Q: What surface of the target does the binder cover?

A: It covers a patch of strands and adjoining loops on a secretion system C-terminal sorting domain-containing protein from Emticicia sp. TH156. The patch mixes hydrophobic and charged side chains.

Q: Here is the target sequence: MFRKRHINPANPTNDIIKIITPDKIIKKEIFKTDGALLREVTDDSDTIDIADLPTGLYILRVSTPRSIVSYKVIRQ

And the starting antibody Fv: VH: QVQLQQPGSELVRPGASVKLSCKASGYDIASQFIHWVKQRPGQGLEWIGNILPEFSNINYNEKFKRKATLTVDTSSNTAYMELSSLTSEDSAVYFCTVRNDDYWGQGTSVTVSS VL: DVVMTQTPLSLPVSLGDQASISCRSSQSTLNPDGISILHWYLQKPGQSPKLLIYKISERMSGVPDRFSGSGSGTDFTLKISRVEAEDLGVYFCSQDYGTLATFGGGTKLEIK

This is the structural model for those sequences.
Amino acid sequence: MFRKRHINPANPTNDIIKIITPDKIIKKEIFKTDGALLREVTDDSDTIDIADLPTGLYILRVSTPRSIVSYKVIRQ
Amino acid sequence: QVQLQQPGSELVRPGASVKLSCKASGYDIASQFIHWVKQRPGQGLEWIGNILPEFSNINYNEKFKRKATLTVDTSSNTAYMELSSLTSEDSAVYFCTVRNDDYWGQGTSVTVSS
Amino acid sequence: DVVMTQTPLSLPVSLGDQASISCRSSQSTLNPDGISILHWYLQKPGQSPKLLIYKISERMSGVPDRFSGSGSGTDFTLKISRVEAEDLGVYFCSQDYGTLATFGGGTKLEIK
Repeated sequence: MFRKRHINPANPTNDIIKIITPDKIIKKEIFKTDGALLREVTDDSDTIDIADLPTGLYILRVSTPRSIVSYKVIRQ
Repeated sequence: QVQLQQPGSELVRPGASVKLSCKASGYDIASQFIHWVKQRPGQGLEWIGNILPEFSNINYNEKFKRKATLTVDTSSNTAYMELSSLTSEDSAVYFCTVRNDDYWGQGTSVTVSS
Repeated sequence: DVVMTQTPLSLPVSLGDQASISCRSSQSTLNPDGISILHWYLQKPGQSPKLLIYKISERMSGVPDRFSGSGSGTDFTLKISRVEAEDLGVYFCSQDYGTLATFGGGTKLEIK
């Protein structure tokens, strides 16, 4: 059974995204809305820093052993 | 085990439309960019477009904007591509893929013949 | 659009030969982190493409070390140090940064 992850949207001026999941994180990916891959972080940390990306809308994809789930995220 | 299942072949007449299916099993496609790729015999790969169903993101290669229409039925976990106004130039193998995870369908061979 | 140009289009070899395949992009493929999102695929006859090398030089699991990728900027190379029969097929480079995914025209590795 998939469990949807929570992102911390309450900190839009903080360019670090916190990922809330019970599962071990394998990989985090940032895409443009058209599917171009901008960033790939292969570690188990529960954050991803997007401070250096332009202001705009992005897709965050989070991979765990049980699921791969995407989120809309806003830089700034 | 992840599979992207595509029908093996379609024979269609010029001027008709065809709707190609890509059924995923072992993998939820709602949160994924599903890509479609064309390969004419003995030729390279052309990217047609992608769809991210959960957020209704659909992107097309300009060459295919008037040819292809991408949809997903999330309840059946199936992606579709409809090709319209078929000509012999559309005769090709068409793949669906989740490129970031290297999952590929086996391709559907579309033959446009009188 | 980023155009990916592969050479040669056909590469006839004898088993045991070295093989070298070139891919050139019309624009830089660097992402914001300074990493090229440039991949190599192998497509065997009657099969779908399979990812062989990702991000220029990283071999996928199960890919023999006779395959190596290199390059930077706009020029990339795939080398096979000693060709075996299982290596025959069509090789494609691809990129998916800067614009939507694009592929090279392919290089057919075949027996003389």

How should I read the residue names and results?

A: H: and L: mark the antibody's heavy and light chains, and unprefixed residues are the target's. Numbering is sequential along each chain. All structures and binding effects are computed estimates, with no experimental test. Each variant is compared with the working design, the best one so far.

Q: What does H:Phe33→Ala in CDR-H1 do?

A: Predicted binding is sharply reduced. The ring lies against Phe31, Asp34, Gly35 and Ile59, whereas the alanine variant cannot be placed reliably on the target. A methyl group probably leaves too much of that space empty.

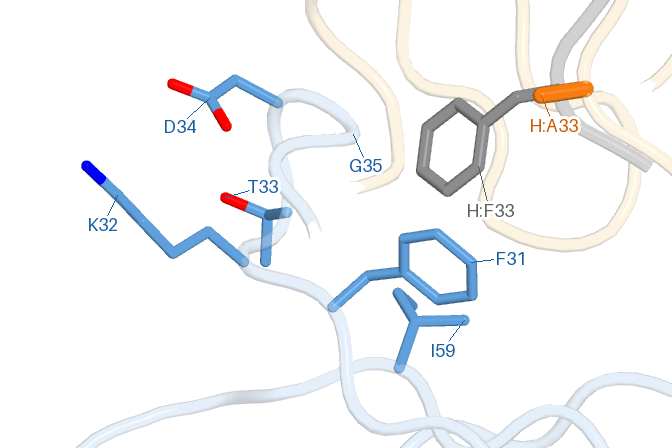
H:Phe33→Ala is overlaid on the earlier pose near Phe31, Asp34, Gly35 and Ile59, with the old side chain gray, the new one orange and target residues blue. The close-ups each come from a single predicted structure, whose polar contacts are dashed; the description keeps to bonds found in a majority of the models.

Q: What about the neighboring swap, H:Gln32→Leu?

A: It comes out behind in the prediction. Glutamine hydrogen-bonds to Arg61 and the Ile68 backbone, while leucine keeps only the nonpolar contact with Ile68. Other contacts shift, including a new salt bridge from H:Asp101 to Lys27, but apparently do not make up for the lost bonds.

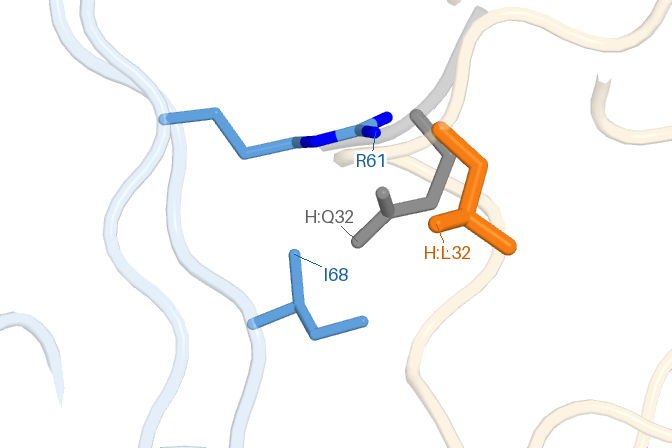
H:Gln32→Leu is shown with Arg61 and Ile68.

Q: And H:Val98→Asp in CDR-H3 with L:Leu100→Arg in CDR-L3?

A: The pair underperforms in silico. H:Asp98 forms a salt bridge with Arg61, which valine only grazes, but L:Arg100 loses leucine's contact with Asp34. H:Asp101 also gains a bridge to Lys27 while nearing the like-charged Glu29. Neither swap can be blamed separately, but new salt bridges evidently do not guarantee a gain.

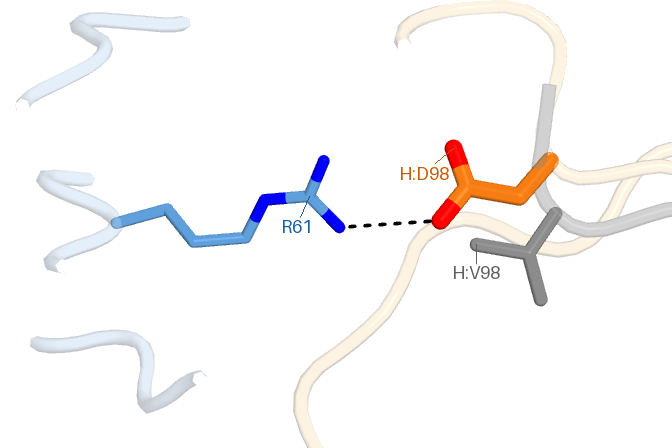
H:Val98→Asp is shown with Arg61.

Q: How does H:Asp101→Glu in CDR-H3 fare?

A: It is strongly disfavored by the calculation. Aspartate forms a salt bridge with Arg61. Glutamate, one carbon longer, pairs with Lys27 instead, touches Ile68 and sits close to the negative Glu29. The charge is the same, so reach seems to matter here.

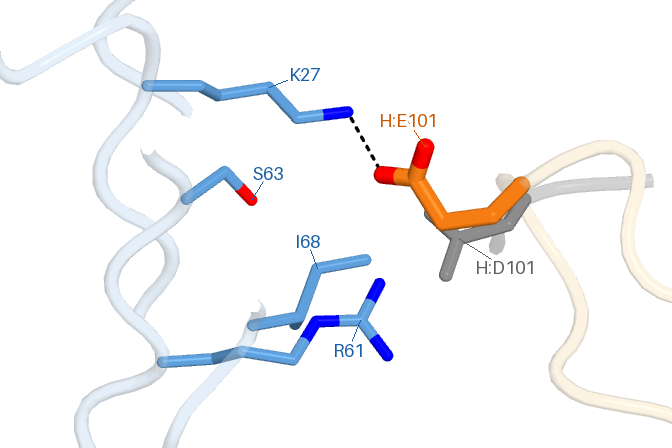
H:Asp101→Glu is shown with Lys27, Arg61, Ser63 and Ile68.

Q: What happens with H:Ser31→His in CDR-H1?

A: Predicted binding is improved, and this becomes the working design. Histidine preserves serine's contacts with Val69 and Ser70, including the backbone hydrogen bond, and adds a bond to the Ser70 backbone. That extra grip on the strand may explain the gain, although H:Gln32 loses its bond to Ile68.

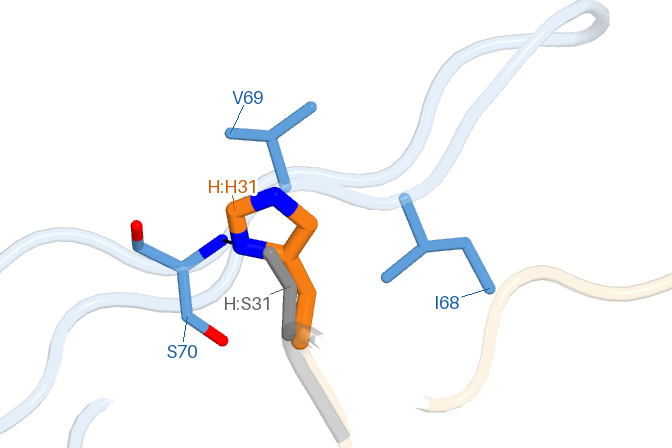
H:Ser31→His is shown with Ile68, Val69 and Ser70.

Q: What about L:Asp33→Phe in CDR-L1?

A: This variant is less likely to bind, by the model. Aspartate forms a salt bridge with Arg39 but lies near the like-charged Asp52. Phenylalanine removes both interactions and rests against Leu38, Asp52 and Leu53. In this setting, the new packing apparently does not repay the lost bridge.

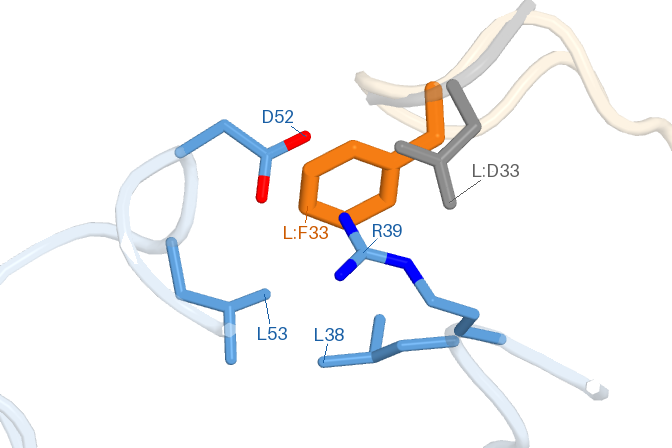
L:Asp33→Phe is shown with Leu38, Arg39, Asp52 and Leu53.

Q: And H:Phe55→Arg in CDR-H2 with L:Thr99→Leu in CDR-L3?

A: They come out far behind in the prediction, with no dependable binding pose. H:Phe55 spans Ile59, Ser70, Tyr71 and Lys72, while L:Thr99 just brushes Asp34. Replacing a broad ring with a positive charge near Lys72 is a plausible cause, but the swaps are not separated.

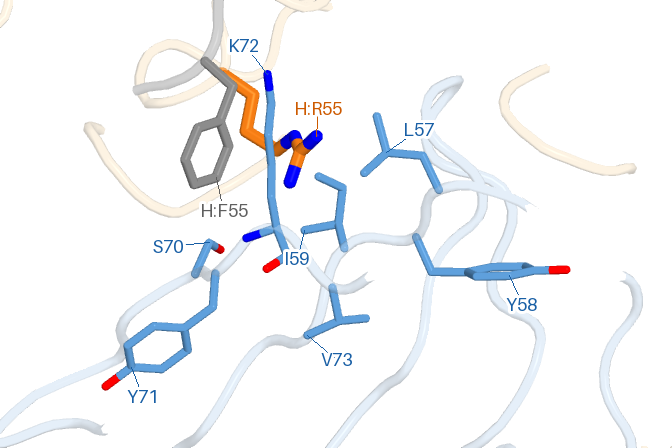
H:Phe55→Arg is overlaid on the earlier pose near Ile59, Ser70, Tyr71 and Lys72.

Q: What comes of H:Phe33→Ile with H:Asn59→Trp in CDR-H2?

A: The variant underperforms badly in silico, and its placement is uncertain. H:Phe33 fits against Phe31, Ile59 and the Thr33 to Gly35 loop, where H:Asn59 touches Asp34. Isoleucine may be a poor substitute for a flat ring, tryptophan may crowd the loop, or both.

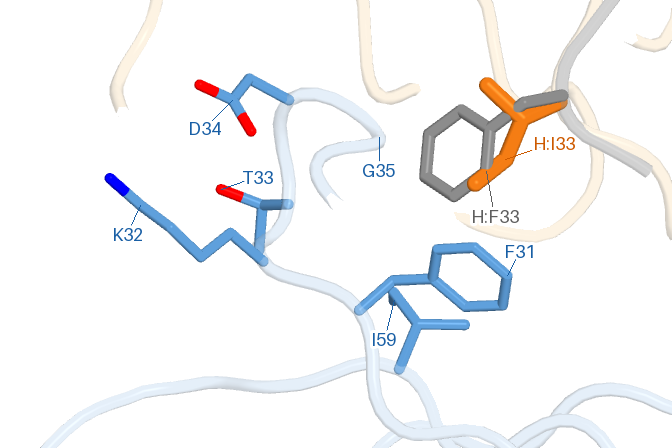
H:Phe33→Ile is shown with Phe31, Thr33, Asp34, Gly35 and Ile59.

Q: What does H:Asn57→Thr in CDR-H2 do?

A: Predicted binding is essentially unchanged, so the working design stays. Asparagine's hydrogen bond to the Thr33 backbone gives way to packing against the same residue, seemingly an even trade.

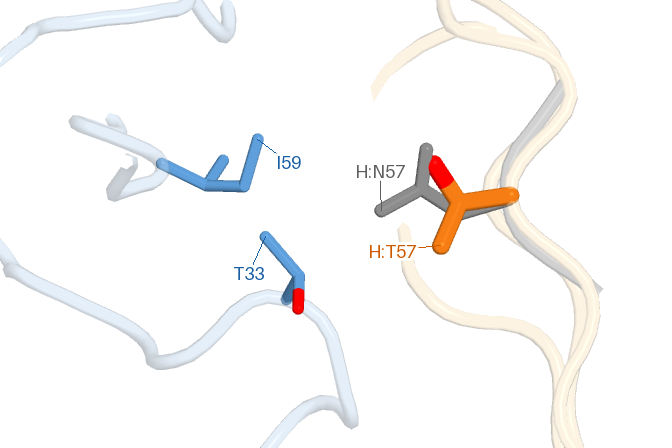
H:Asn57→Thr is shown with Thr33 and Ile59.

Q: How about H:Asn50→Arg in CDR-H2 with L:Asp96→Phe in CDR-L3?

A: The calculation strongly disfavors them and finds no trustworthy pose. H:Asn50 hydrogen-bonds to the Asp34 backbone, and L:Asp96 lightly touches Ala36 and Leu37. Both replacements are much bulkier, so either could crowd this target loop.

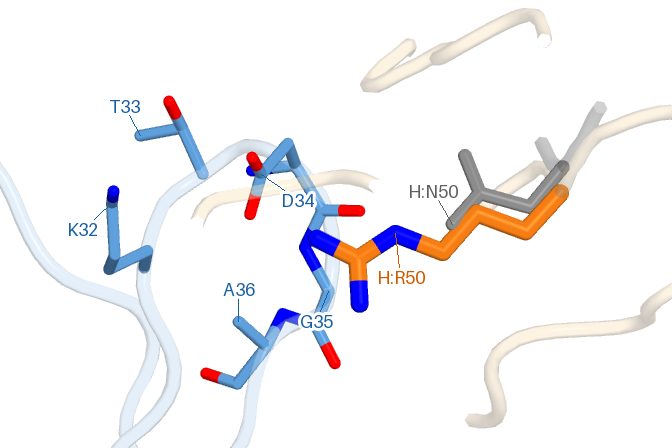
H:Asn50→Arg is overlaid on the earlier pose beside the loop from Lys32 to Ala36.

Q: And H:Asn57→Ile together with L:Asp33→Phe?

A: This pair outperforms the working design in silico and replaces it. H:Ile57 gives up the backbone bond to Thr33 and nestles against both Thr33 and Ile59. L:Phe33 again trades the Arg39 bridge for Leu38, Asp52 and Leu53.

Since L:Phe33 alone is disfavored, adding isoleucine makes the difference, perhaps by reaching the hydrophobic Ile59, which threonine does not. Whether isoleucine would help without L:Phe33 is unknown.

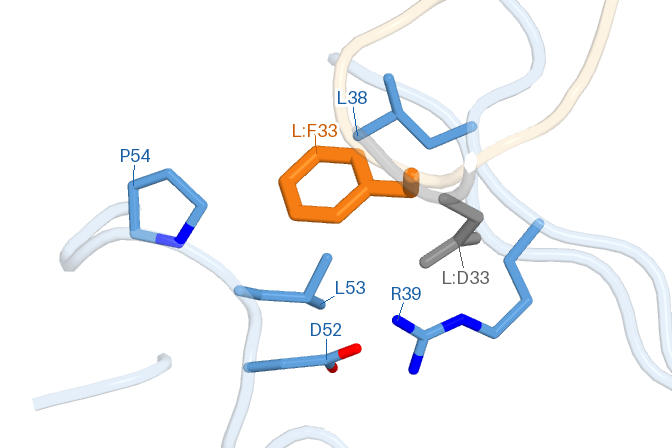
L:Asp33→Phe is shown with Leu38, Arg39, Asp52, Leu53 and Pro54.

Q: What about H:Asp101→Thr?

A: Predicted binding is reduced. The Arg61 salt bridge disappears, and neutral threonine finds no lasting partner. New contacts with Leu37 and Pro54 appear elsewhere, while H:His31 loses its backbone bond to Ser70, suggesting that the bridge helps position the antibody.

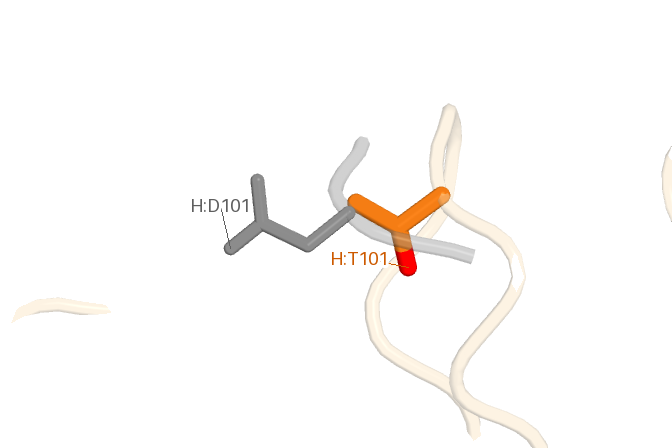
H:Asp101→Thr is shown with the old binder overlaid on the new pose and no target residue near enough to draw.

Q: What happens with H:Leu52→Ser in CDR-H2 and L:Tyr54→Phe in the framework?

A: The variant is much less likely to bind, by the model, and has no well-defined pose. H:Leu52 leans on Ile59, and L:Tyr54 hydrogen-bonds to Glu40. Serine offers little hydrophobic surface and phenylalanine lacks the hydroxyl, so either loss could matter.

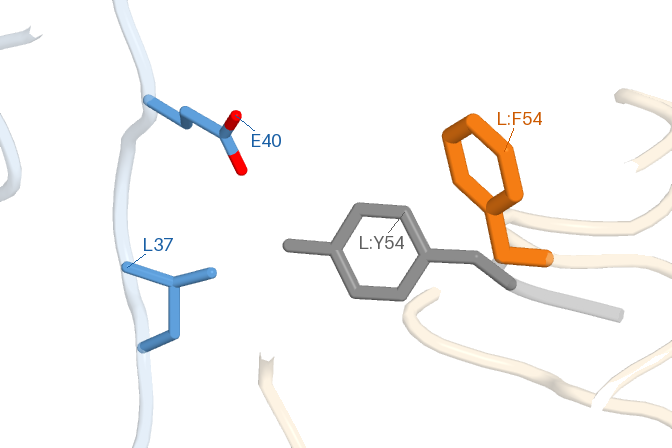
L:Tyr54→Phe is shown with Leu37 and Glu40.

Q: And H:Asn59→Thr with L:Tyr54→Thr?

A: Predicted binding is greatly reduced. H:Thr59 still touches Asp34 but lacks the bond asparagine now makes to the Thr33 backbone. L:Thr54 loses the Glu40 bond, presumably being too short. Packing from H:Ile57 to Ile59 and from H:His31 to Ser70 also goes. Each swap's share is unresolved.

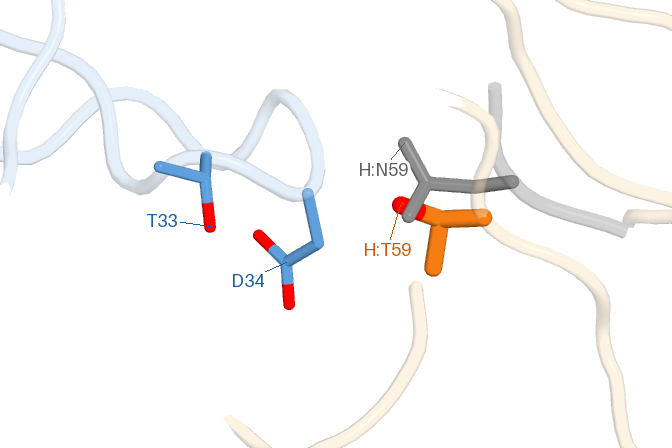
H:Asn59→Thr is shown with Thr33 and Asp34.

Q: How does H:Asp101→Phe fare?

A: It comes out far behind in the prediction, and the model cannot settle on a pose. A bulky, neutral ring cannot reproduce the Arg61 salt bridge. Together with glutamate and threonine, this points to a need for a short, negative side chain.

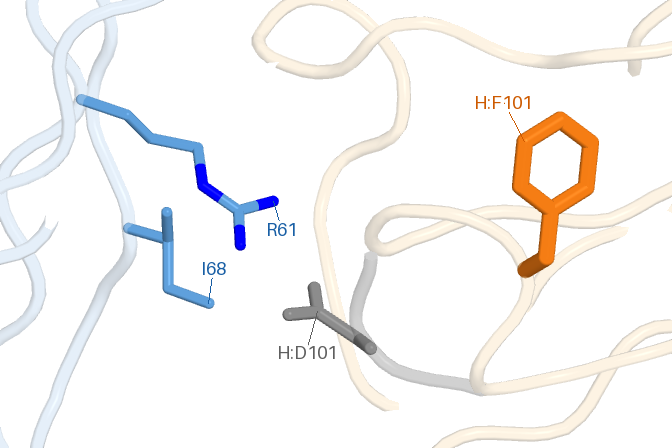
H:Asp101→Phe is overlaid on the earlier pose near Arg61 and Ile68.

Q: What does H:Tyr27→Phe in CDR-H1 do?

A: It is disfavored by the calculation. Tyrosine rests against Ile68, whereas phenylalanine makes no consistent target contact. The hydroxyl may help position the ring, though the contacts do not show how.

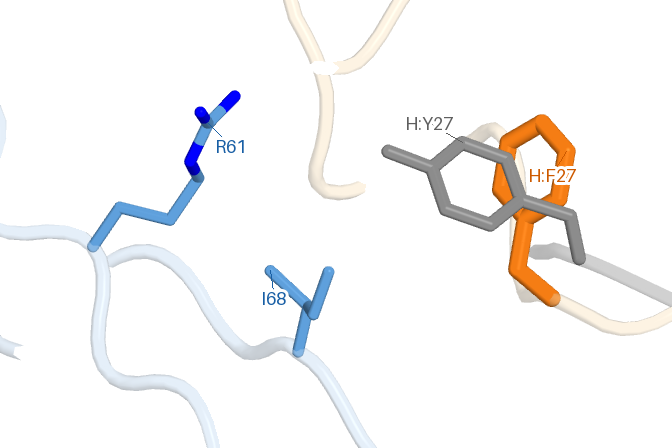
H:Tyr27→Phe is shown with Arg61 and Ile68.

Q: And L:Ile37→Leu in CDR-L1?

A: It comes out about level in the prediction and is not carried forward. Leucine sits more fully against the target's Leu37, which isoleucine only skims, but the closer contact brings no clear benefit.

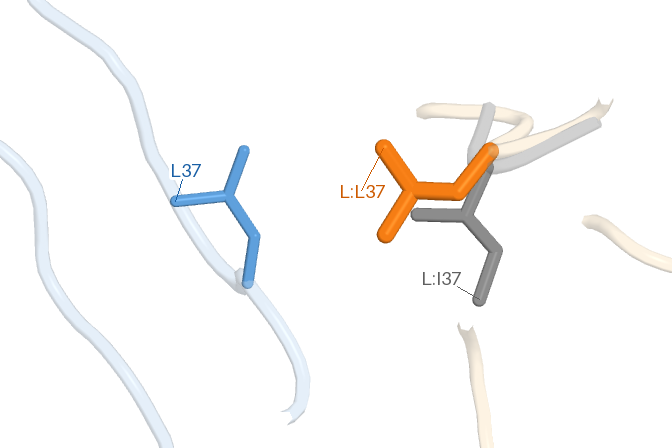
L:Ile37→Leu is shown with the target's Leu37.

Q: Which design is best overall?

A: The one carrying H:Ser31→His, H:Asn57→Ile and L:Asp33→Phe. It is more likely to bind than the start, by the model, and its interface is predicted with confidence.

Its sequence is: VH: QVQLQQPGSELVRPGASVKLSCKASGYDIAHQFIHWVKQRPGQGLEWIGNILPEFSIINYNEKFKRKATLTVDTSSNTAYMELSSLTSEDSAVYFCTVRNDDYWGQGTSVTVSS VL: DVVMTQTPLSLPVSLGDQASISCRSSQSTLNPFGISILHWYLQKPGQSPKLLIYKISERMSGVPDRFSGSGSGTDFTLKISRVEAEDLGVYFCSQDYGTLATFGGGTKLEIK

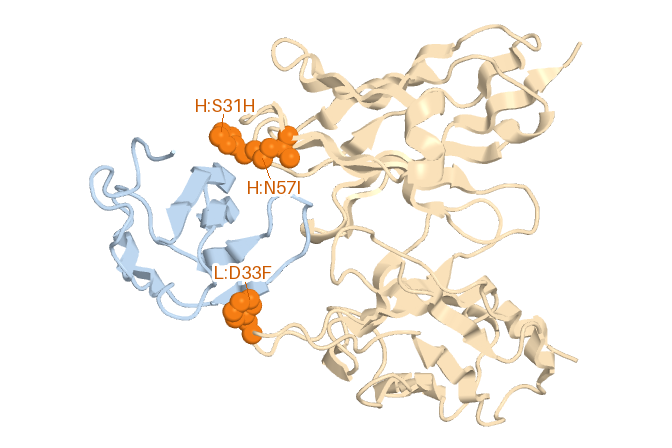
The whole final complex is shown with the target pale blue, the binder pale orange and the side chains that differ from the start as orange spheres.

Q: What does this target want from a binder?

A: The predictions favor hydrophobic cover around Phe31 and Ile59, with an aromatic ring at H:Phe33 and isoleucine at H:Ile57. They also favor precise polar partners: H:Asp101 and H:Gln32 for Arg61, and H:His31 for the Ser70 backbone. Beside Ile68, H:Tyr27 is preferred to phenylalanine.

H:Leu52 and H:Phe55 complete the hydrophobic cover, H:Asn50 and H:Asn59 bond to the backbone of the Thr33 and Asp34 loop, and L:Tyr54 bonds to Glu40. These look worth keeping, though the evidence comes only from paired swaps. L:Phe33 is supported only in the company of H:Ile57.

The calculations argue against shrinking H:Phe33, lengthening or neutralizing H:Asp101, making H:Gln32 nonpolar and, less certainly, adding bulk against the Asp34 loop.